The target was a helix-hairpin-helix domain-containing protein, or possibly one domain of it, from the FCB group of bacteria. Its binding site was largely helical, with small alanine side chains lying among acidic glutamates.

Target sequence: MNFLRVGLFALALSVAACGGSGGSYDSSADGEVAPADVVSTQGEGLLDANTAAEQTLHEATGDTVATHLVAHRPFASLGELFASLAAEIGEEAAEEILKTVFIPVEVNSASDEDILAIPGVGSRMLHEFKEYRPYENMAQFEREIGKYVDDEELARLVKYVTL

The starting design was a 70-residue minibinder with two helices facing this site: NEEDEEEDRAEFNEYFQRMRRRQAAAMERAAEGLSGKEKEKLLFRLTIPLYFAARREFRQLRREERAAAQ

The two are predicted to dock like this:
């Protein structure tokens, strides 16, 4: 009976094994090298819609939006998340939610819709994001995009994106 | 340009809701025989590609309007 709490066996995929026994021999093998970066929840004020705890979503977005997020996740991208919200509450309210809740945007492969879904990003910044592809690292992203925005805006944009 | 994009968002919301109403019968037919959570999940999954199709169509129409106004 209690064995049905197979939730514990799901922890086996906790994949501390991202690099396998990574810690012991991996120099570069630490995967793409930073699996935690893809979650982007490192105290930067954003919640990953796919992985955030249900209670946390409810506290951050209210019961109606959080119920929607939990019922329909996983979302494939920031653009899909935006579209799903905007279809129900309009684009302005959806953009407001995305100031708190997001999906990491992979800068080298993201669609136009994914980039445009970043709050405050319009067609000018979309053009700039795409102009410098492919990005090799976040330092390059910060260097190139930092030409077009101030430091505060750059720090904000960095929270939404990953390689 | 960004003020234009905000105006386009408001107009797009109206455009999408009109398209959604046009597709309502087809979406109900696709969900025929489903109820409760199953129907809700299907209608949700149909809404996403409808949204993106509407967005592409709206952008094209706005480009054509701007070109014609030149």
């Amino acid at each position: 009976m209690n064995f049905l709490r197979v939730g514990l066996f799901a922890l086996a995929l906790s994949v501390a094994a991202c690099g396998g026994s990574g810690g012991s021999y991996d120099s570069s093998a630490d995967g793409e090298v930073a699996p935690a970066d893809v979650v982007s929840t490192q105290g930067e004020g954003l919640l990953d819609a796919n992985t955030a705890a249900e209670q946390t979503l409810h506290e951050a977005t209210g019961d109606t939006v959080a119920t929607h997020l939990v019922a329909h996740r996983p979302f494939a991208s920031l653009g899909e998340l935006f579209a799903s919200l905007a279809a129900e509450i309009g684009e302005e309210a959806a953009e407001e939610i995305l100031k708190t809740v997001f999906i990491p945007v992979e800068v080298n492969s993201a669609s136009d819709e994914d980039i445009l879904a970043i709050p405050g990003v319009g067609s000018r910044m979309l053009h700039e994001f795409k102009e410098y592809r492919p990005y090799e690292n976040m330092a390059q992203f910060e260097r190139e995009i930092g030409k077009y925005v101030d430091d505060e805006e750059l720090a904000r944009l960095v929270k939404y994106v990953t390689l | 340009n960004e003020e234009d994009e905000e105006e386009d968002r408001a107009e797009f919301n109206e455009y999408f809701q009109r398209m959604r109403r046009r597709q309502a019968a087809a979406m109900e037919r696709a969900a025929e025989g489903l109820s409760g959570k199953e129907k809700e999940k299907l209608l949700f999954r149909l809404t996403i590609p409808l949204y993106f199709a509407a967005r592409r169509e709206f952008r094209q129409l706005r480009r054509e309007e701007r070109a014609a106004a030149q």

The binder's first helix ran past target Ala87, Glu88 and Glu91, while its second lay across target Glu80, Ala83 and Ser84. Each variant was made from, and compared with, the best design so far, called the reference. All structures and binding outcomes were estimated by computation, and none was measured.

## Variant 1: Q17N

In the model, Q17N appeared to leave the binder much worse at binding the target. Binder Gln17, in the first helix, had only grazed target Ala87, and the variant could not be placed reliably. Asparagine has a shorter reach and is less suited to helices, either of which may have mattered, but so light a contact did not explain the size of the loss.

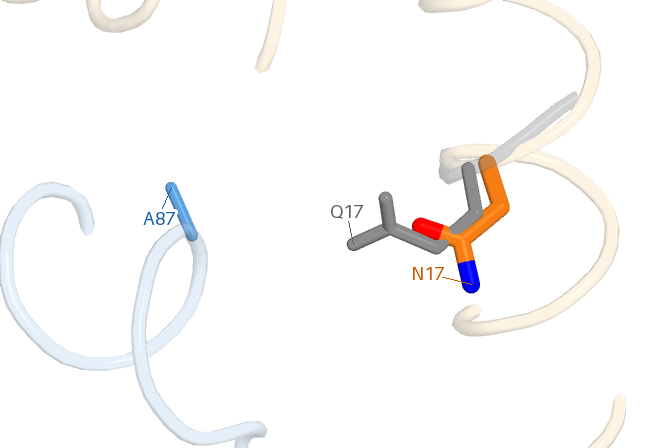
Q17N beside target Ala87, with the old side chain in gray, the new one in orange and target residues in blue. In every panel, a dashed line is a polar contact in that particular model; only those that persist from model to model count as bonds in the text.

## Variant 2: E5P, A10P and F44I

The predicted effect of E5P, A10P and F44I was to weaken binding greatly. Binder Glu5 had hydrogen-bonded to target Ser123, Ala10 had no lasting contact, and Phe44, in the second helix, had rested against target His68, His72, Phe75 and Ser84. No dependable complex emerged. Two prolines could have disrupted the first helix, and isoleucine lacks a broad aromatic face, but these effects could not be separated.

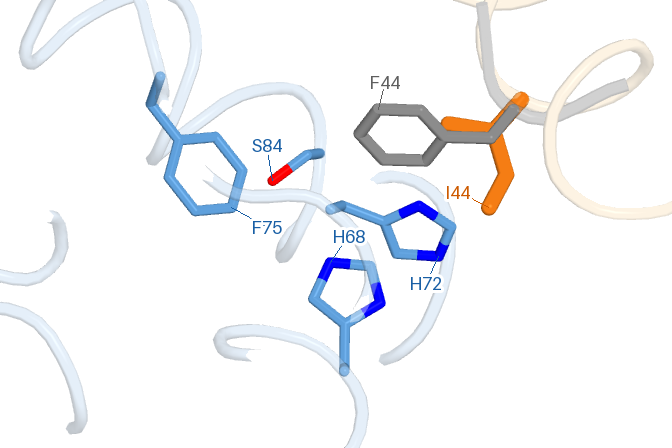
F44I overlaid on the reference pose, near target His68, His72, Phe75 and Ser84.

## Variant 3: Y51F

For Y51F, the prediction was essentially no change in binding. Binder Tyr51, in the second helix, had touched target Ala83 and Ala86 and hydrogen-bonded to Glu91. In a shifted pose, Phe51 lacked that bond but contacted target Phe82, Ala83, Ala86, Ala87 and Glu91, while binder Phe44 left target His68. Wider ring contact may have offset these losses.

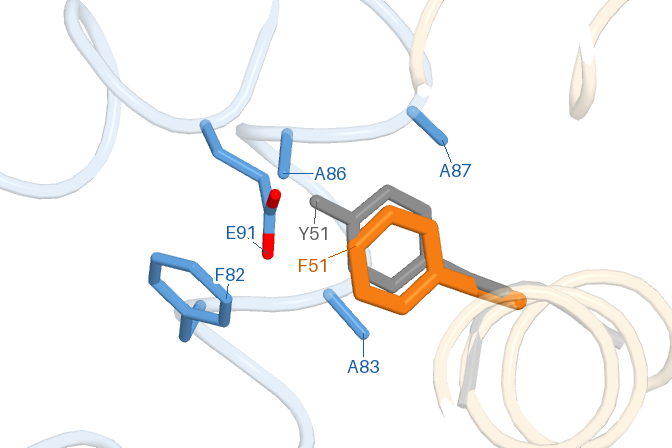
Y51F among target Phe82, Ala83, Ala86, Ala87 and Glu91, with the old binder overlaid on the new pose.

## Variant 4: F44N, Y51I and F52K

The binder was changed by F44N, Y51I and F52K, and severe impairment of predicted binding followed. Three rings of the second helix disappeared together, including Phe52, which had lain against target Gly79, Ala83 and Glu113. The model found no convincing arrangement, plausibly because so much nonpolar contact surface was gone.

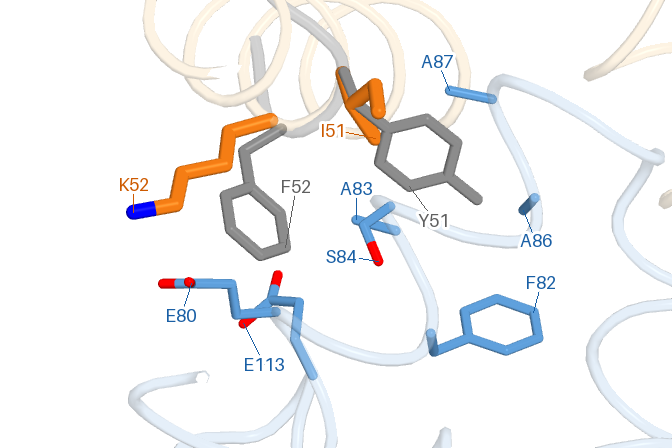
Y51I and F52K overlaid on the reference pose, near target Phe82, Ala83, Ala86 and Glu113.

## Variant 5: R20F

Under R20F, modelled binding was far worse. Binder Arg20, in the first helix, had hydrogen-bonded to the backbone of target Ala87 and formed a salt bridge with Glu88. A phenyl ring can do neither, which probably explained why the variant had no well-defined position on the target.

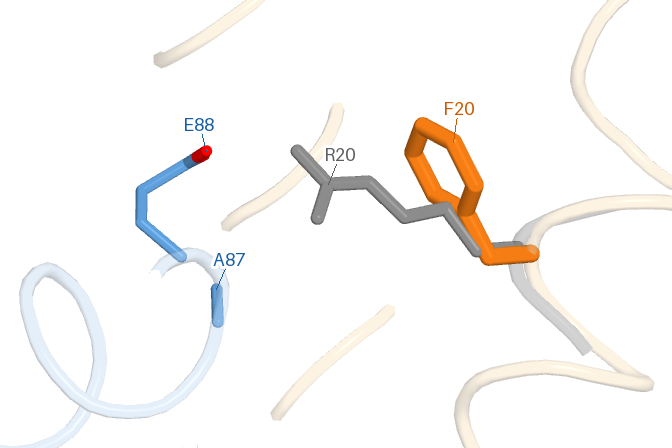
R20F overlaid on the reference pose, beside target Ala87 and Glu88.

## Variant 6: R9H, I48L and Y51K

All told, the variant carrying R9H, I48L and Y51K was predicted to bind much more weakly. Binder Arg9 had paired with target Glu91, Ile48 had covered target Glu80, Ala83 and Ser84, and Tyr51 had sat beside it on the alanines. The pose became uncertain. A lost charge, an altered branch or a missing ring could each have contributed.

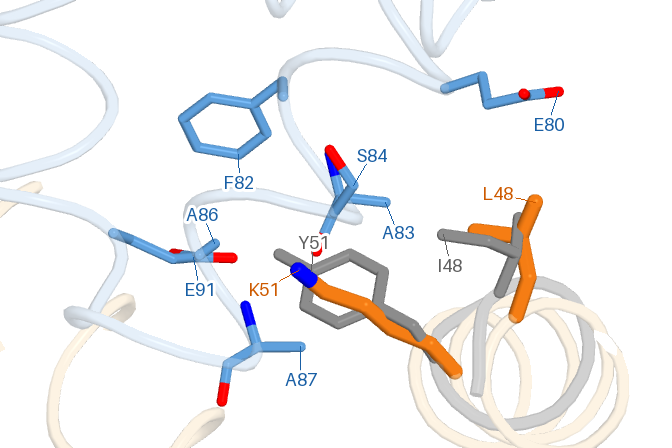
Y51K and I48L overlaid on the reference pose, near target Glu80, Ala83, Ser84, Ala86 and Glu91.

## Variant 7: E5D

In the model, E5D appeared to leave the binder no better or worse at binding. The pose shifted, and the shorter Asp5 kept no regular contact in place of the hydrogen bond to target Ser123. That bond, near the binder's N-terminus, therefore seemed dispensable.

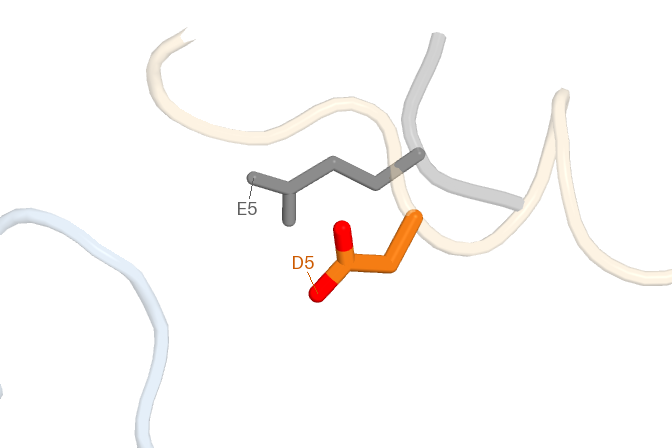
E5D with the old binder overlaid on the new pose and no target residue close enough to be drawn.

## Variant 8: R20E

What R20E did to computed binding was weaken it sharply, and no reliable pose remained. Glutamate could not donate a hydrogen bond to the backbone of target Ala87, and it would repel target Glu88. Since neutral phenylalanine had also fared badly, losing arginine's interactions was a likelier common cause than repulsion alone.

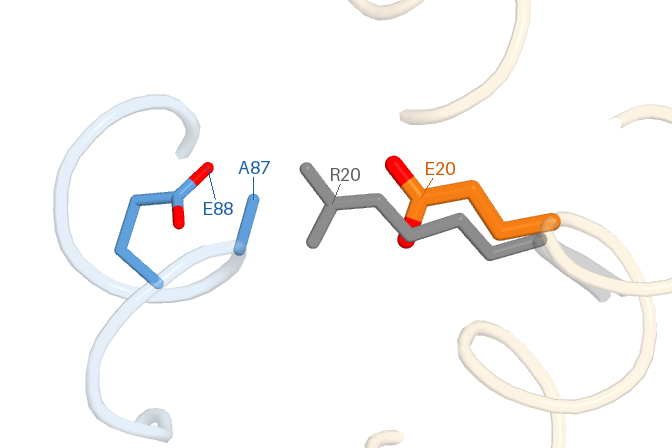
R20E overlaid on the reference pose, beside target Ala87 and Glu88.

## Variant 9: F52W

For F52W, the prediction was enhanced binding, and this variant became the reference. Binder Trp52 retained the contacts with target Gly79, Ala83 and Glu113, reached Phe82, and hydrogen-bonded to the Gly79 backbone. As the pose adjusted, binder Tyr51 also met target Phe82, and binder Arg59 formed a salt bridge with target Glu91. Glycine leaves the backbone accessible, which probably suited a large ring bearing an NH donor.

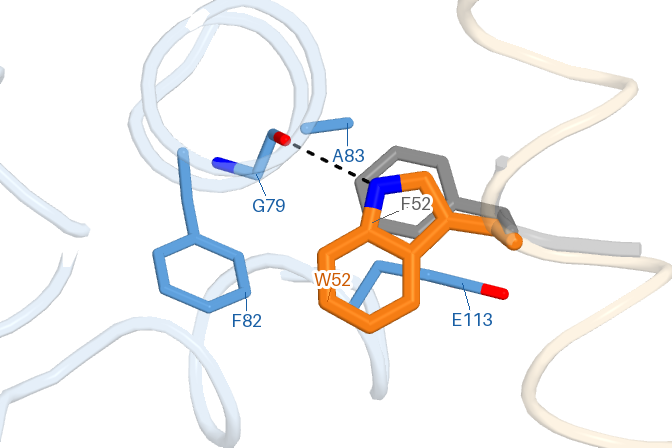
F52W against target Gly79, Phe82, Ala83 and Glu113, with the old binder overlaid on the new pose.

## Variant 10: R9K, F16T and E40Y

R9K, F16T and E40Y were introduced next, and a large drop in predicted binding followed. In the reference, binder Arg9 touched target Glu92 and bridged to Glu91 and Glu95, Phe16 covered target Ala87, and Glu40 brushed target His72. The variant could not be docked with confidence. Lysine kept the charge but not arginine's branched array of donors, threonine removed a ring, and tyrosine added bulk; none could be singled out.

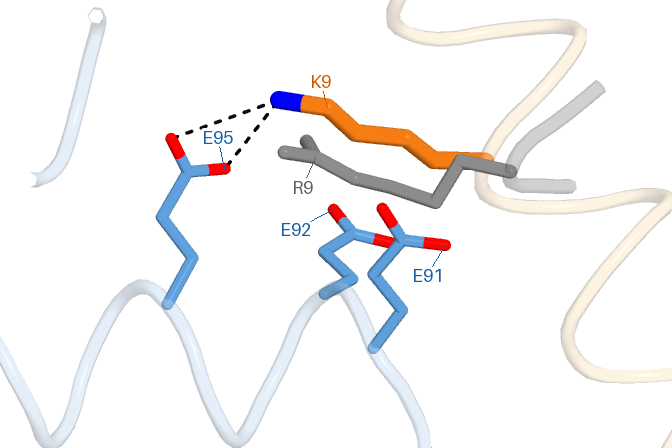
R9K near target Glu91, Glu92 and Glu95.

## Variant 11: E2T, F16W and R55E

Under E2T, F16W and R55E, binding was predicted to be much poorer, with no trustworthy pose. Binder Glu2 had no persistent contact, Phe16 had rested on target Ala87, and Arg55 had formed a salt bridge with target Glu91. Placing an acid opposite that glutamate was a plausible cause, although the bulkier Trp16 might also have fitted badly.

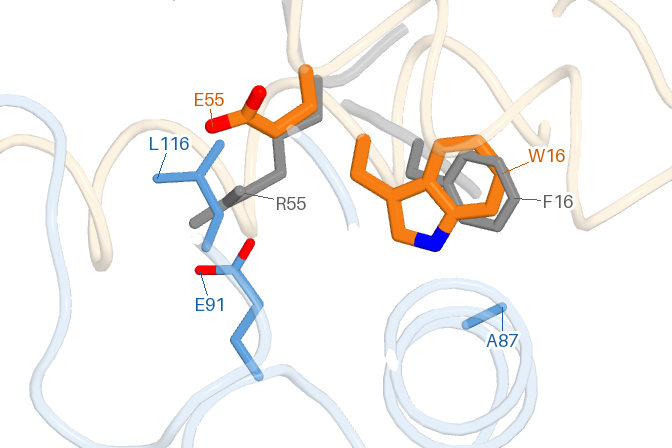
R55E and F16W near target Ala87, Glu91 and Leu116.

## Variant 12: T47S, E57R and R59H

Overall, the variant with T47S, E57R and R59H was expected to bind far more weakly. In its altered pose, binder Ser47 lost threonine's faint contact with target Ala87, His59 lost arginine's salt bridge to target Glu91, and position 57 still had no stable partner. These modest changes in the second helix did not clearly account for so large a decline.

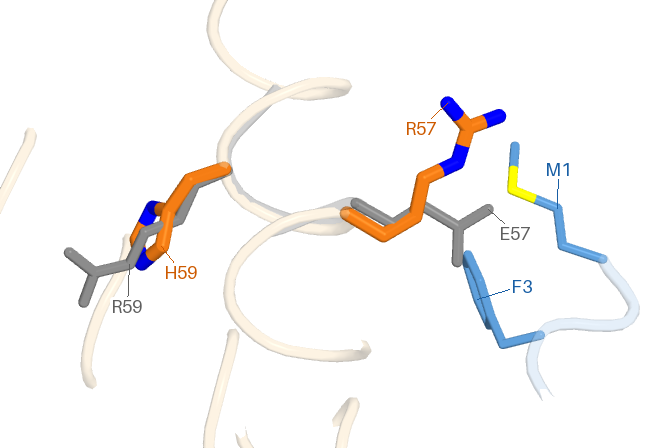
E57R and R59H near target Met1 and Phe3, with the old binder overlaid on the new pose.

## Variant 13: W52H

In the model, W52H appeared to leave the binder much worse at binding. Binder His52 still touched target Ala83 and Glu113 but lost Phe82 and Gly79, including the backbone hydrogen bond. The pose moved, parting binder Tyr51 from target Phe82 and binder Arg59 from target Glu91, although binder Phe12 gained contact with that glutamate. Histidine also carries a ring NH, so the comparison suggested that size and nonpolar area mattered here.

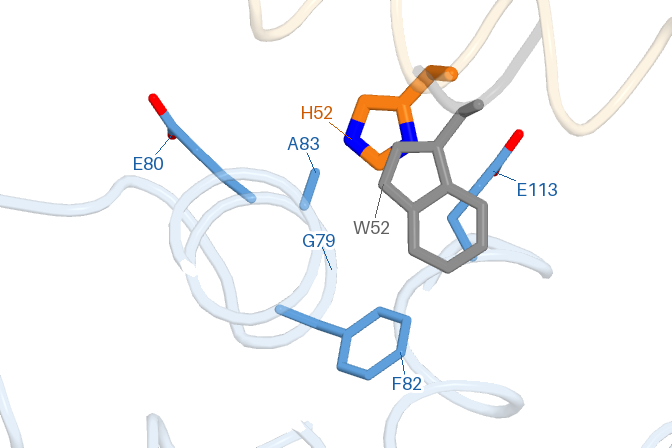
W52H near target Gly79, Glu80, Phe82, Ala83 and Glu113.

## Variant 14: P49W, Y51L and R56Y

The computed effect of P49W, Y51L and R56Y was to weaken binding substantially, leaving the complex ill defined. Binder Pro49 had made no consistent contact, Tyr51 had spanned target Phe82, Ala83, Ala86, Ala87 and Glu91, and Arg56 had paired with target Glu113. Every variant lacking a ring at position 51 had fared badly, though always with other substitutions present.

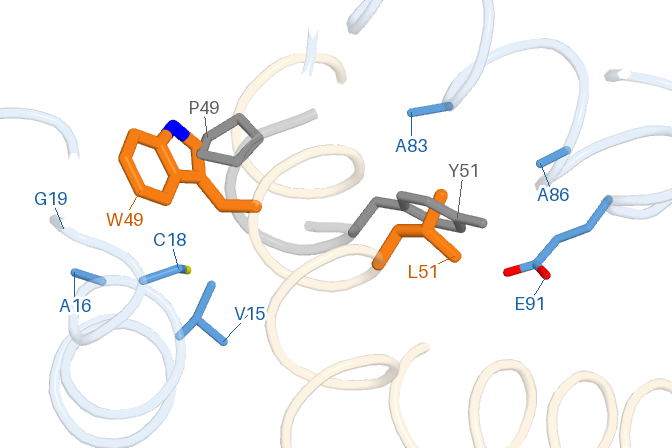
Y51L and P49W near target Val15, Ala16, Ala83, Ala86 and Glu91.

## Variant 15: N13F

For N13F, the prediction was stronger binding, and the substitution joined F52W in the reference. Binder Asn13, in the first helix, had touched target Gly90 and hydrogen-bonded to the Glu91 backbone. In a shifted pose, Phe13 lay against target Glu88 and Gly90, while binder Arg9 left target Glu92. Covering this glycine and the nearby glutamate with a flat ring apparently outweighed the lost hydrogen bond.

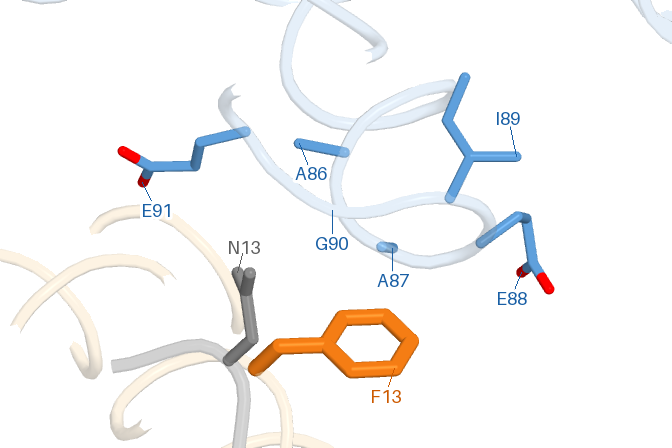
N13F beside the target segment from Ala86 to Glu91.

## Variant 16: P49M

The binder was changed by P49M, with no net effect on predicted binding. Neither residue made sustained contact with the target, yet the pose moved. Binder Trp52 lost its hydrogen bond to target Gly79, binder Arg56 and Arg59 lost their salt bridges, and binder Glu6 approached the like-charged target Glu92. Removing a proline may have eased the second helix, but the contacts did not explain the unchanged outcome.

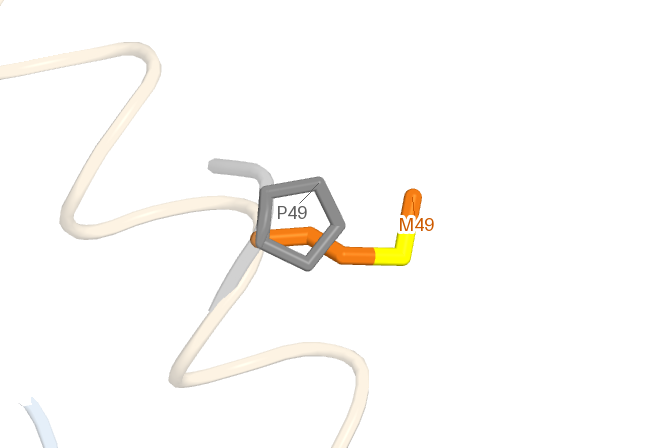
P49M with the old binder overlaid on the new pose and no target residue close enough to be drawn.

## Variant 17: I48V, P49M and Y51F

Under I48V, P49M and Y51F, modelled binding was better, and all three were retained. The pose shifted, with binder Val48 keeping target Glu80 and Ala83 but releasing Ser84, and Met49 remaining out of contact. Binder Phe51 touched target Phe82, Ala83, Ala86 and Glu91, without tyrosine's hydrogen bond or its Ala87 contact. P49M and Y51F had each been neutral alone, the latter in an earlier reference. The smaller valine may have let the helix settle better, but it was never tested alone, so the gain belonged to the combination.

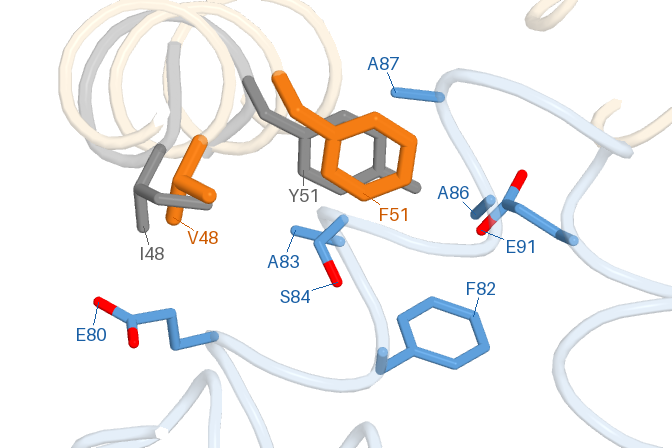
Y51F and I48V near target Glu80, Phe82, Ala83, Ser84, Ala86 and Glu91, with the old binder overlaid on the new pose.

## The final design

The best design overall carried N13F, I48V, P49M, Y51F and F52W. It was predicted to bind far better than the starting design, with a confidently modelled interface.

Final sequence: NEEDEEEDRAEFFEYFQRMRRRQAAAMERAAEGLSGKEKEKLLFRLTVMLFWAARREFRQLRREERAAAQ

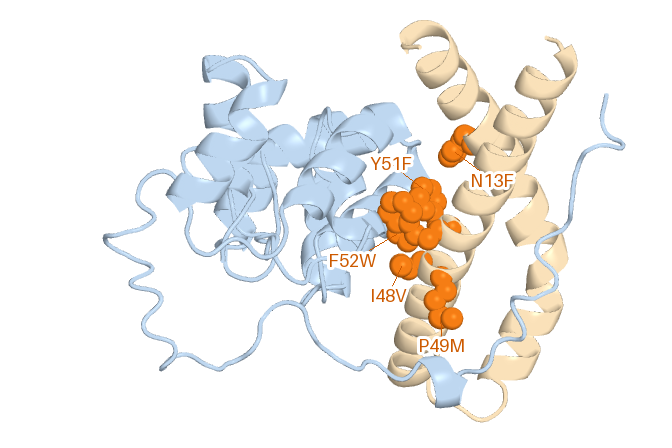
The final complex, with the target in pale blue, the binder in pale orange and the side chains that differ from the start as orange spheres.

## What the predictions favored

The predictions favored broad rings over the target's glycines and alanines. The clearest cases were binder Trp52 over target Gly79, Phe82 and Ala83, and binder Phe13 against target Glu88 and Gly90. Binder position 51 accepted tyrosine or phenylalanine, with a compact aliphatic residue nearby at 48. Binder Phe16 covered target Ala87, and binder Phe44 met target His72 and Phe75, although neither was varied alone.

Around these rings, arginines matched the target's acids. Binder Arg20, bonded to target Glu88 and the Ala87 backbone, had the strongest support, and binder Gln17 reached the same backbone in the final model. Binder Arg9, Arg45, Arg55 and Arg56 paired with target Glu95, Glu80, Glu91 and Glu113, respectively.

The single substitutions argued against replacing binder Arg20 with a nonpolar or acidic residue, shortening Gln17, or putting a small polar ring at position 52. The combined ones cautioned, less decisively, against removing interface rings, adding prolines to the first helix, or setting an acid opposite target Glu91.